Side-chain replacements in a minibinder against glutathione-specific gamma-glutamylcyclotransferase

The starting design was a helical minibinder of 75 residues that could not be placed with confidence on its target, the glutathione-specific gamma-glutamylcyclotransferase of Enterobacterales. All structures described here, and all gains, losses and neutral effects, were computed rather than measured.

Target sequence: MFGRLGVGRYLSDDERHASMLEMLQSRPEGEGIWIFAYGSLIWNPALEFDLSYRGVLKNWKRAFCMKLTAGRATGDSHGRMLALVPGTGTEGIAYRLRENDLQYELVVLWKREMSTTSYIPKWEQVELYNGEVITALVFVMSQNDANFDCNYESENVAECIARAQGPLGTNADYLHRLNNALEENNVTDEYILQLAEKVAKMHACKEHLQ

Starting binder sequence: MFTKEEKKEIIKKFKLIFEYAENDDQIFDLVKEYLQKMGDAKYNALLFKIYDRSVKNPDKTFKEVVEEVIEELEQ

Each mutant carried one replacement in the binder. It was made from, and compared with, the best design at that point, called the incumbent.

(1) Given p.Tyr34Lys, the mutant was expected to fall short of the incumbent in binding the target. An aromatic ring in the binder's second helix gave way to a flexible, positively charged chain. Neither design had a reliable placement, so no contact could account for the loss.

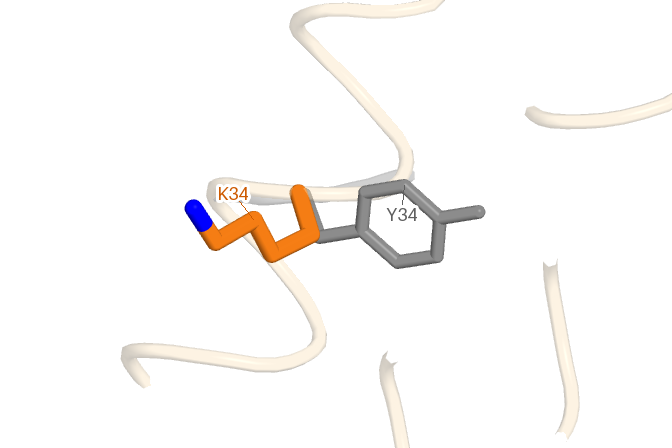
Close-up of p.Tyr34Lys with the old binder laid onto the new pose, the old side chain gray and the new orange; target residues, blue in close-ups, are too distant to appear. The close-ups each come from a single predicted structure, whose polar contacts are dashed; the text goes by what most predictions agree on, which may be fewer bonds.

(2) The p.Ile17Tyr mutant was set against the incumbent, and its predicted binding was inferior. The replacement put a larger ring with a polar hydroxyl where the first helix had carried a branched hydrocarbon. Poorer packing was possible, but the binder's position was too uncertain to show it.

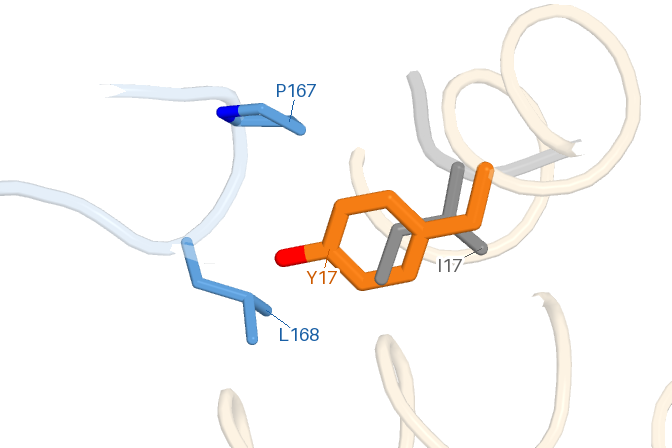
Close-up of p.Ile17Tyr with target residues Pro167 and Leu168.

(3) For p.Tyr20Leu, the predicted outcome was a loss of affinity. This first-helix position stayed hydrophobic but gave up its ring and hydroxyl. No dependable contacts were available for either side chain.

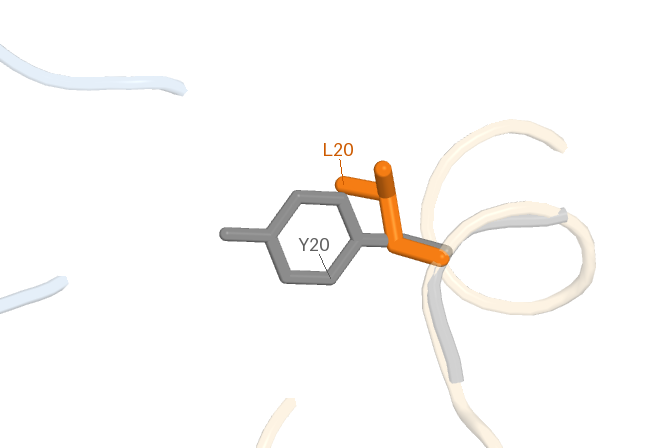
Close-up of p.Tyr20Leu, the old binder laid onto the new pose, with no target residue near enough to draw.

(4) With p.Glu33Gln, the binder was expected to hold the target less well than the incumbent did. An amide of similar size replaced a negative charge on the second helix. The binding geometry remained unresolved, so no partner for that charge could be named.

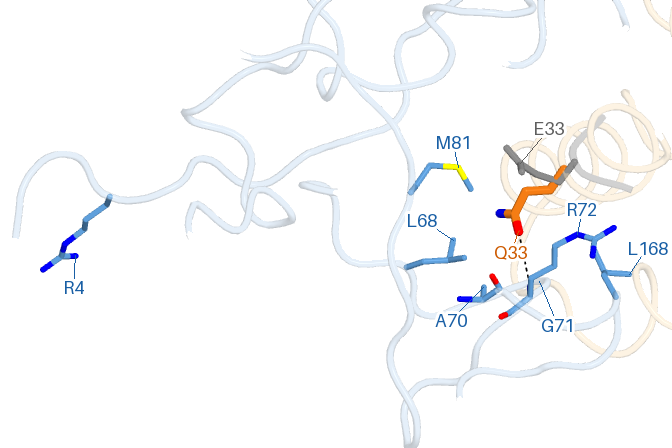
Close-up of p.Glu33Gln with target residues including Arg4, Ala70, Arg72 and Leu168.

(5) Compared with the incumbent, p.Ser54Lys was inferior in modelled binding. A small hydroxyl-bearing residue in the third helix became long and cationic. Without a trustworthy interface, the cause stayed open.

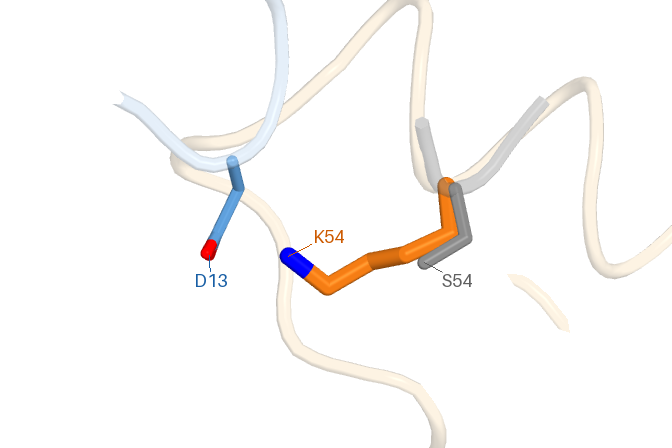
Close-up of p.Ser54Lys with target Asp13, the old binder superimposed on the new pose.

(6) The prediction for p.Glu33Gly was reduced affinity. Glycine tends to destabilize helices, but that could not explain the loss with glutamine at the same site. Both replacements removed the charge, a possible common cause that the uncertain placements could not confirm.

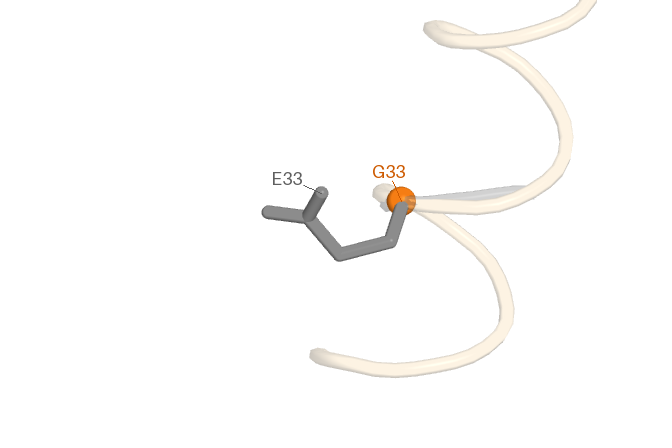
Close-up of p.Glu33Gly, the old binder overlaid on the new pose, with no target residue in drawing range.

(7) Given p.Tyr20Ser, the mutant was expected to trail the incumbent in binding. Serine and leucine had now both fared worse than tyrosine, suggesting some value in its ring, although no settled pose showed why. The starting design remained the incumbent.

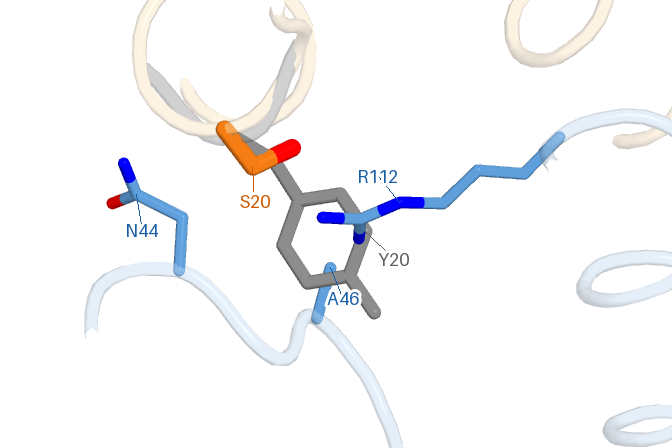
Close-up of p.Tyr20Ser with target Asn44, Ala46 and Arg112, the old binder laid onto the new pose.

(8) The p.Asp52Arg mutant was set against the incumbent, and its predicted binding was far superior. The binder now took a defined position, with Arg52 of its third helix lying against target Tyr104 and Val108 and forming a salt bridge to target Glu105. The original aspartate would probably have been repelled by that glutamate, whereas arginine offered both the opposite charge and a long stem suited to the neighboring nonpolar surface. This mutant became the incumbent.

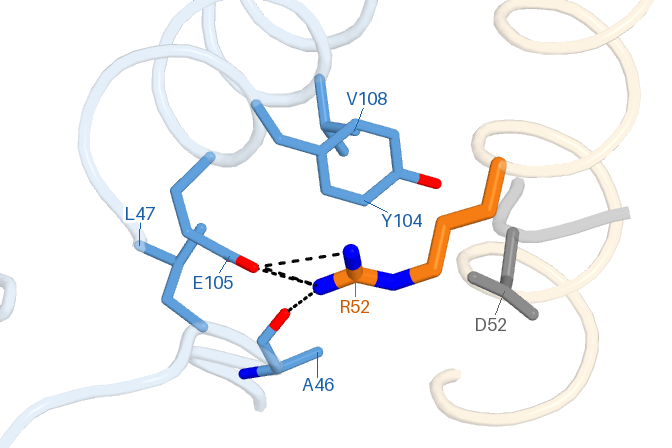
Close-up of p.Asp52Arg with target Ala46, Leu47, Tyr104, Glu105 and Val108.

(9) For p.Leu30Phe, the predicted outcome was a loss of affinity. Leu30, in the binder's second helix, had rested on target Ala70 and Leu168. Phenylalanine kept both and reached target Gly71, but the binder shifted. Its Phe48 and Tyr51 gained contacts, while its Leu16, Phe28 and Asp29 parted from target Pro167, Ser115 and Tyr10, respectively. In this background, accommodating the ring apparently cost more than it returned.

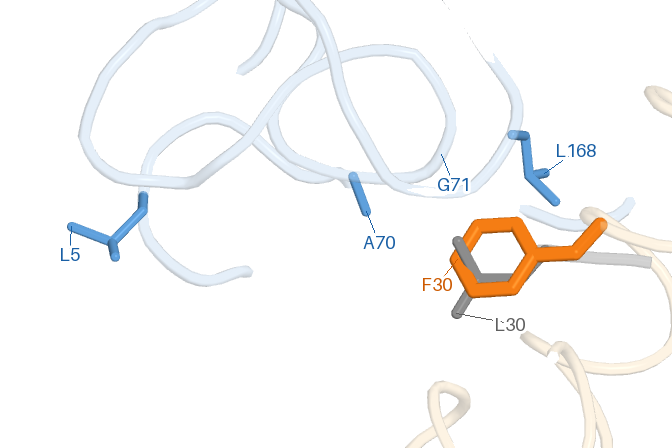
Close-up of p.Leu30Phe with target Leu5, Ala70, Gly71 and Leu168.

(10) With p.Gln26His, the mutant was expected to bind more weakly than the incumbent. Gln26, early in the binder's second helix, had packed against target Leu5, whereas histidine only grazed target Tyr10. The contacts alone did not establish whether the lost packing or some property of histidine was responsible.

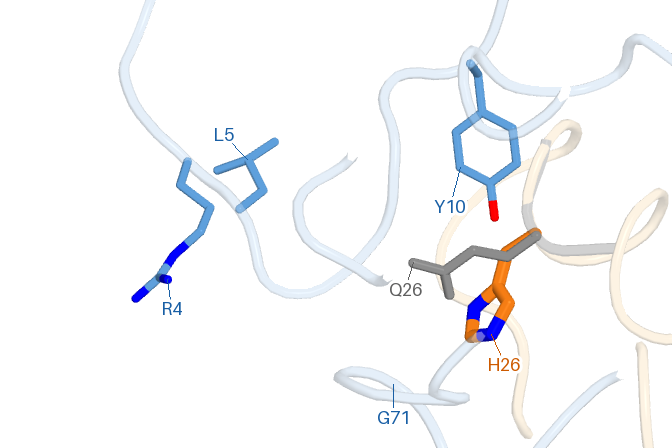
Close-up of p.Gln26His with target Arg4, Leu5, Tyr10 and Gly71.

(11) When p.Gln26Val was set against the incumbent, their predicted binding was about the same. Like histidine, valine left target Leu5 and merely brushed Tyr10, so the glutamine contact was dispensable. Here, however, binder Asp29 took up target Leu5 and binder Leu16 met target Phe2, while binder Tyr20 lost target Pro167. These exchanges may have balanced out. The incumbent kept Gln26.

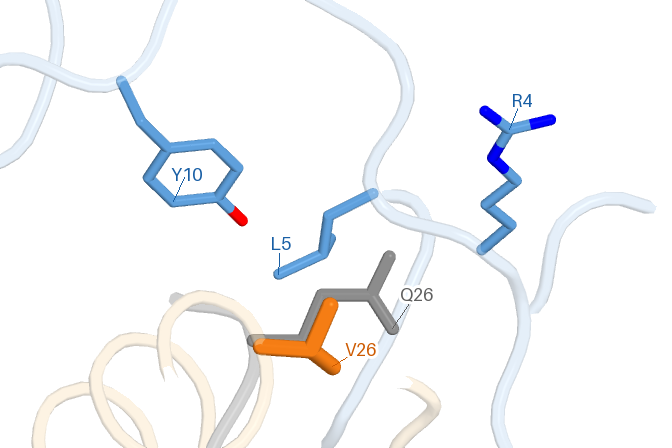
Close-up of p.Gln26Val with target Arg4, Leu5 and Tyr10.

(12) The prediction for p.Gln36Ser was a gain of affinity. The second-helix glutamine had packed against target Ser40 and hydrogen-bonded to it, whereas serine made only glancing contact with target Ser40, Trp43 and Arg112. Elsewhere, binder Phe48 gained packing on target Leu41. The benefit may therefore have been indirect, with better hydrophobic seating outweighing a lost polar contact. Ser36 was carried forward with Arg52.

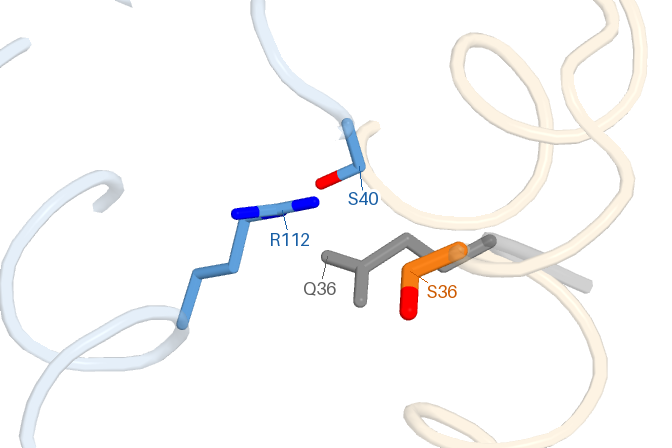
Close-up of p.Gln36Ser with target Ser40 and Arg112.

(13) Given p.Asn44Trp, the mutant was expected to fall far short of the incumbent in binding. Binder Asn44, in the third helix, had hydrogen-bonded to the target backbone at Ser40 and Asn44. Tryptophan bonded to that backbone at Asn44 and Pro45 and pressed against target Asn44, Pro45, Ala46 and Arg112. Binder Lys13 also gained a bond to the backbone of target Pro167. However, binder Phe48 lost target Leu41, and binder Arg52 lost both its packing on target Val108 and its bond to the backbone of target Ala46. The bulky indole seemed to make its contacts at the expense of more valuable ones along the same helix.

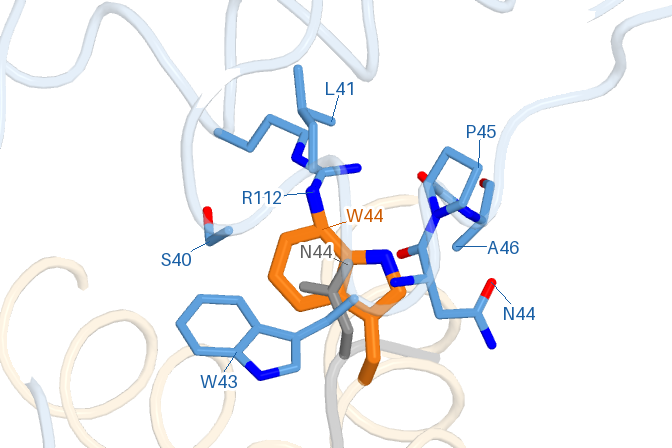
Close-up of p.Asn44Trp with target residues including Ser40, Asn44, Pro45, Ala46 and Arg112.

(14) Compared with the incumbent, p.Tyr51Ile was far superior in modelled binding. The third-helix tyrosine had lain against target Lys111 and Arg112, and isoleucine kept both while adding Val108. A compact hydrocarbon plausibly fitted the patch formed by that valine and the nonpolar stems of the two basic residues better than a long ring did. The gain came despite the loss of binder Lys37's contact with target Arg72 and binder Ser54's hydrogen bond to target Lys111. Ile51 joined the incumbent.

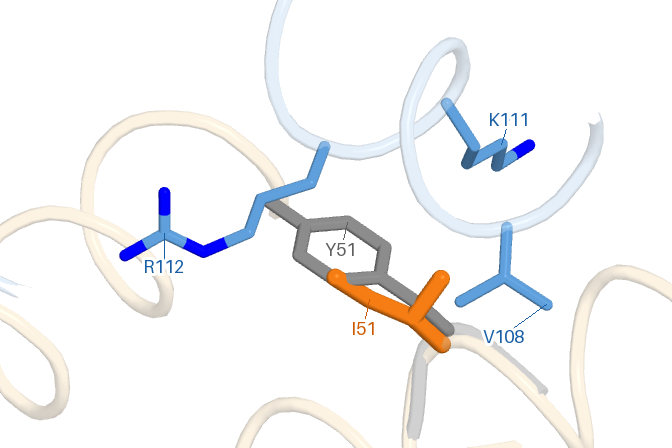
Close-up of p.Tyr51Ile with target Val108, Lys111 and Arg112.

(15) For p.Leu30Phe, made this time alongside Ser36 and Ile51, the predicted outcome was essentially unchanged affinity. The ring retained leucine's contacts with target Ala70 and Leu168 and added target Phe2 and Leu5, without the earlier shift. The intervening replacements may have steadied the interface, although their separate parts in this were untested. Extra packing brought no advantage, and the binder kept Leu30.

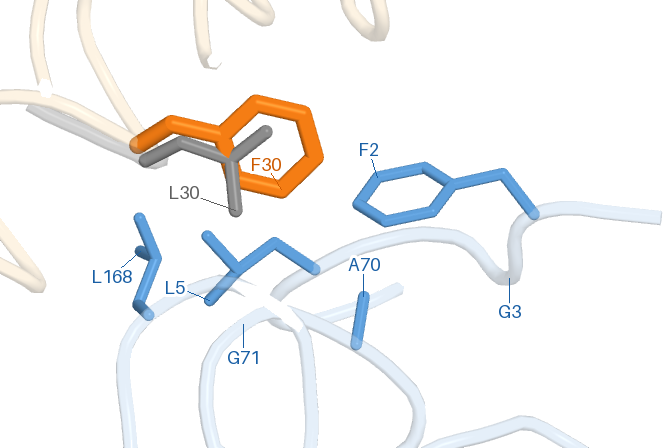
Close-up of p.Leu30Phe with target Phe2, Gly3, Leu5, Ala70, Gly71 and Leu168.

(16) With p.Phe48Met, the mutant was expected roughly to equal the incumbent in binding. The third-helix phenylalanine had spanned target Leu41, Pro45, Ala46, Leu47, Val108 and Arg112, of which methionine retained Ala46, Leu47 and Arg112. A flexible hydrophobic chain apparently sufficed, though the contacts did not explain why the smaller footprint cost so little. The replacement was not adopted.

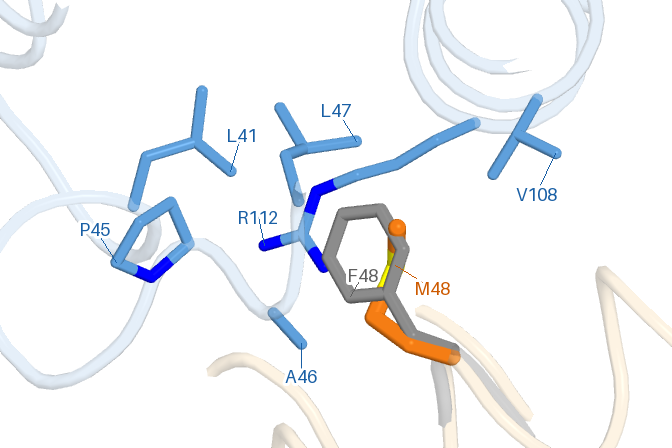
Close-up of p.Phe48Met with target Leu41, Pro45, Ala46, Leu47, Val108 and Arg112.

(17) The p.Ser36Glu mutant was set against the incumbent, and its predicted binding was practically indistinguishable. Where serine had hardly reached the target, glutamate packed against its Ser40 and formed a salt bridge with its Arg112. Binder Lys37 gained contact with target Met81, but binder Lys32 lost its hydrogen bond to target Ser115, perhaps offsetting these additions. Since glutamate is about as large as glutamine, small size alone was unlikely to explain serine's earlier advantage. Serine stayed.

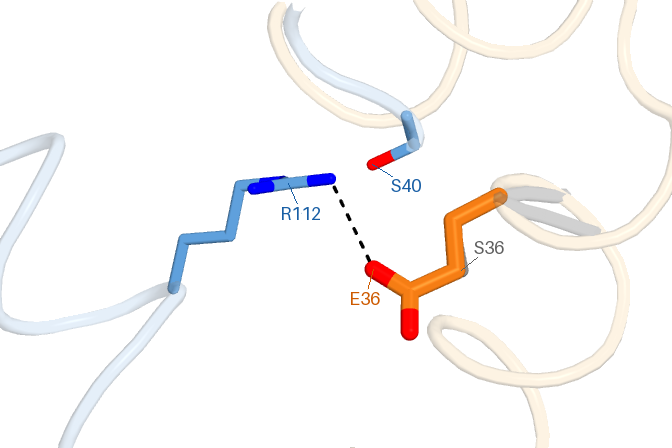
Close-up of p.Ser36Glu with target Ser40 and Arg112.

(18) The prediction for p.Lys32Gln was no appreciable change in affinity. From the second helix, both side chains lay against target Arg112 and hydrogen-bonded to its backbone. Glutamine lacked lysine's bond to target Ser115, and binder Asn44 lost its bond to target Arg112. The positive charge thus appeared dispensable, possibly because removing it beside an arginine compensated for the lost bonds. The incumbent was retained.

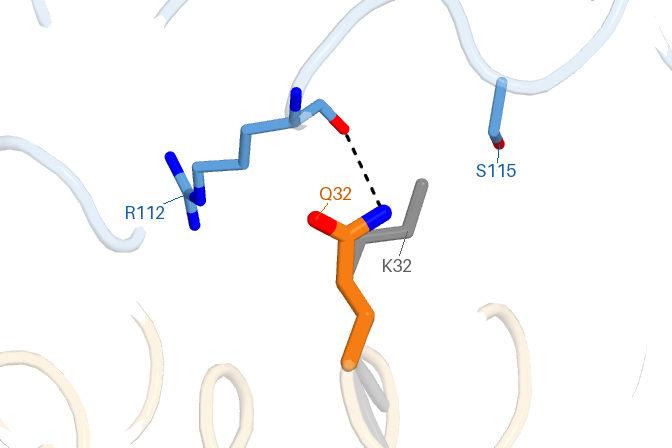
Close-up of p.Lys32Gln with target Arg112 and Ser115.

The best design overall was p.Gln36Ser/p.Tyr51Ile/p.Asp52Arg. It ranked far above the starting design in predicted binding, and its interface was modelled with confidence.

Final binder sequence: MFTKEEKKEIIKKFKLIFEYAENDDQIFDLVKEYLSKMGDAKYNALLFKIIRRSVKNPDKTFKEVVEEVIEELEQ

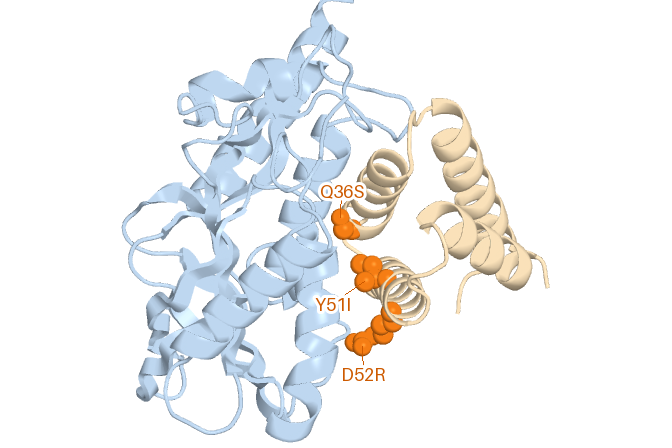
The whole final complex, with the target pale blue, the binder pale orange and the side chains that differ from the start as orange spheres.

The predictions favored, above all, a third helix matched to the target surface from Tyr104 to Arg112. At binder position 52 they preferred a long, positive arginine that paired with target Glu105, and at position 51 a compact, hydrophobic isoleucine against target Val108, Lys111 and Arg112. Facing the target loop from Asn44 to Leu47, binder position 48 accepted either phenylalanine or methionine, while position 44 was better served by a small, hydrogen-bonding asparagine than by tryptophan.

The other helices broadened the modelled interface. Binder Lys13, Leu16, Ile17, Tyr20 and Leu30 covered target Pro167 and Leu168, and binder Asp29 hydrogen-bonded to target Tyr10 and Ser115. The polar sites near target Arg112 allowed some choice: lysine or glutamine at binder position 32, and serine or glutamate at 36.

The predictions disfavored aspartate at binder position 52, a bulky indole at 44 and histidine at 26, and found no benefit in phenylalanine at 30. The replacements tried at binder positions 17, 20, 33, 34 and 54 also ranked lower, though only the poorly placed starting design was tested there. Added contacts at one residue did not reliably raise predicted affinity, particularly when its neighbors lost theirs.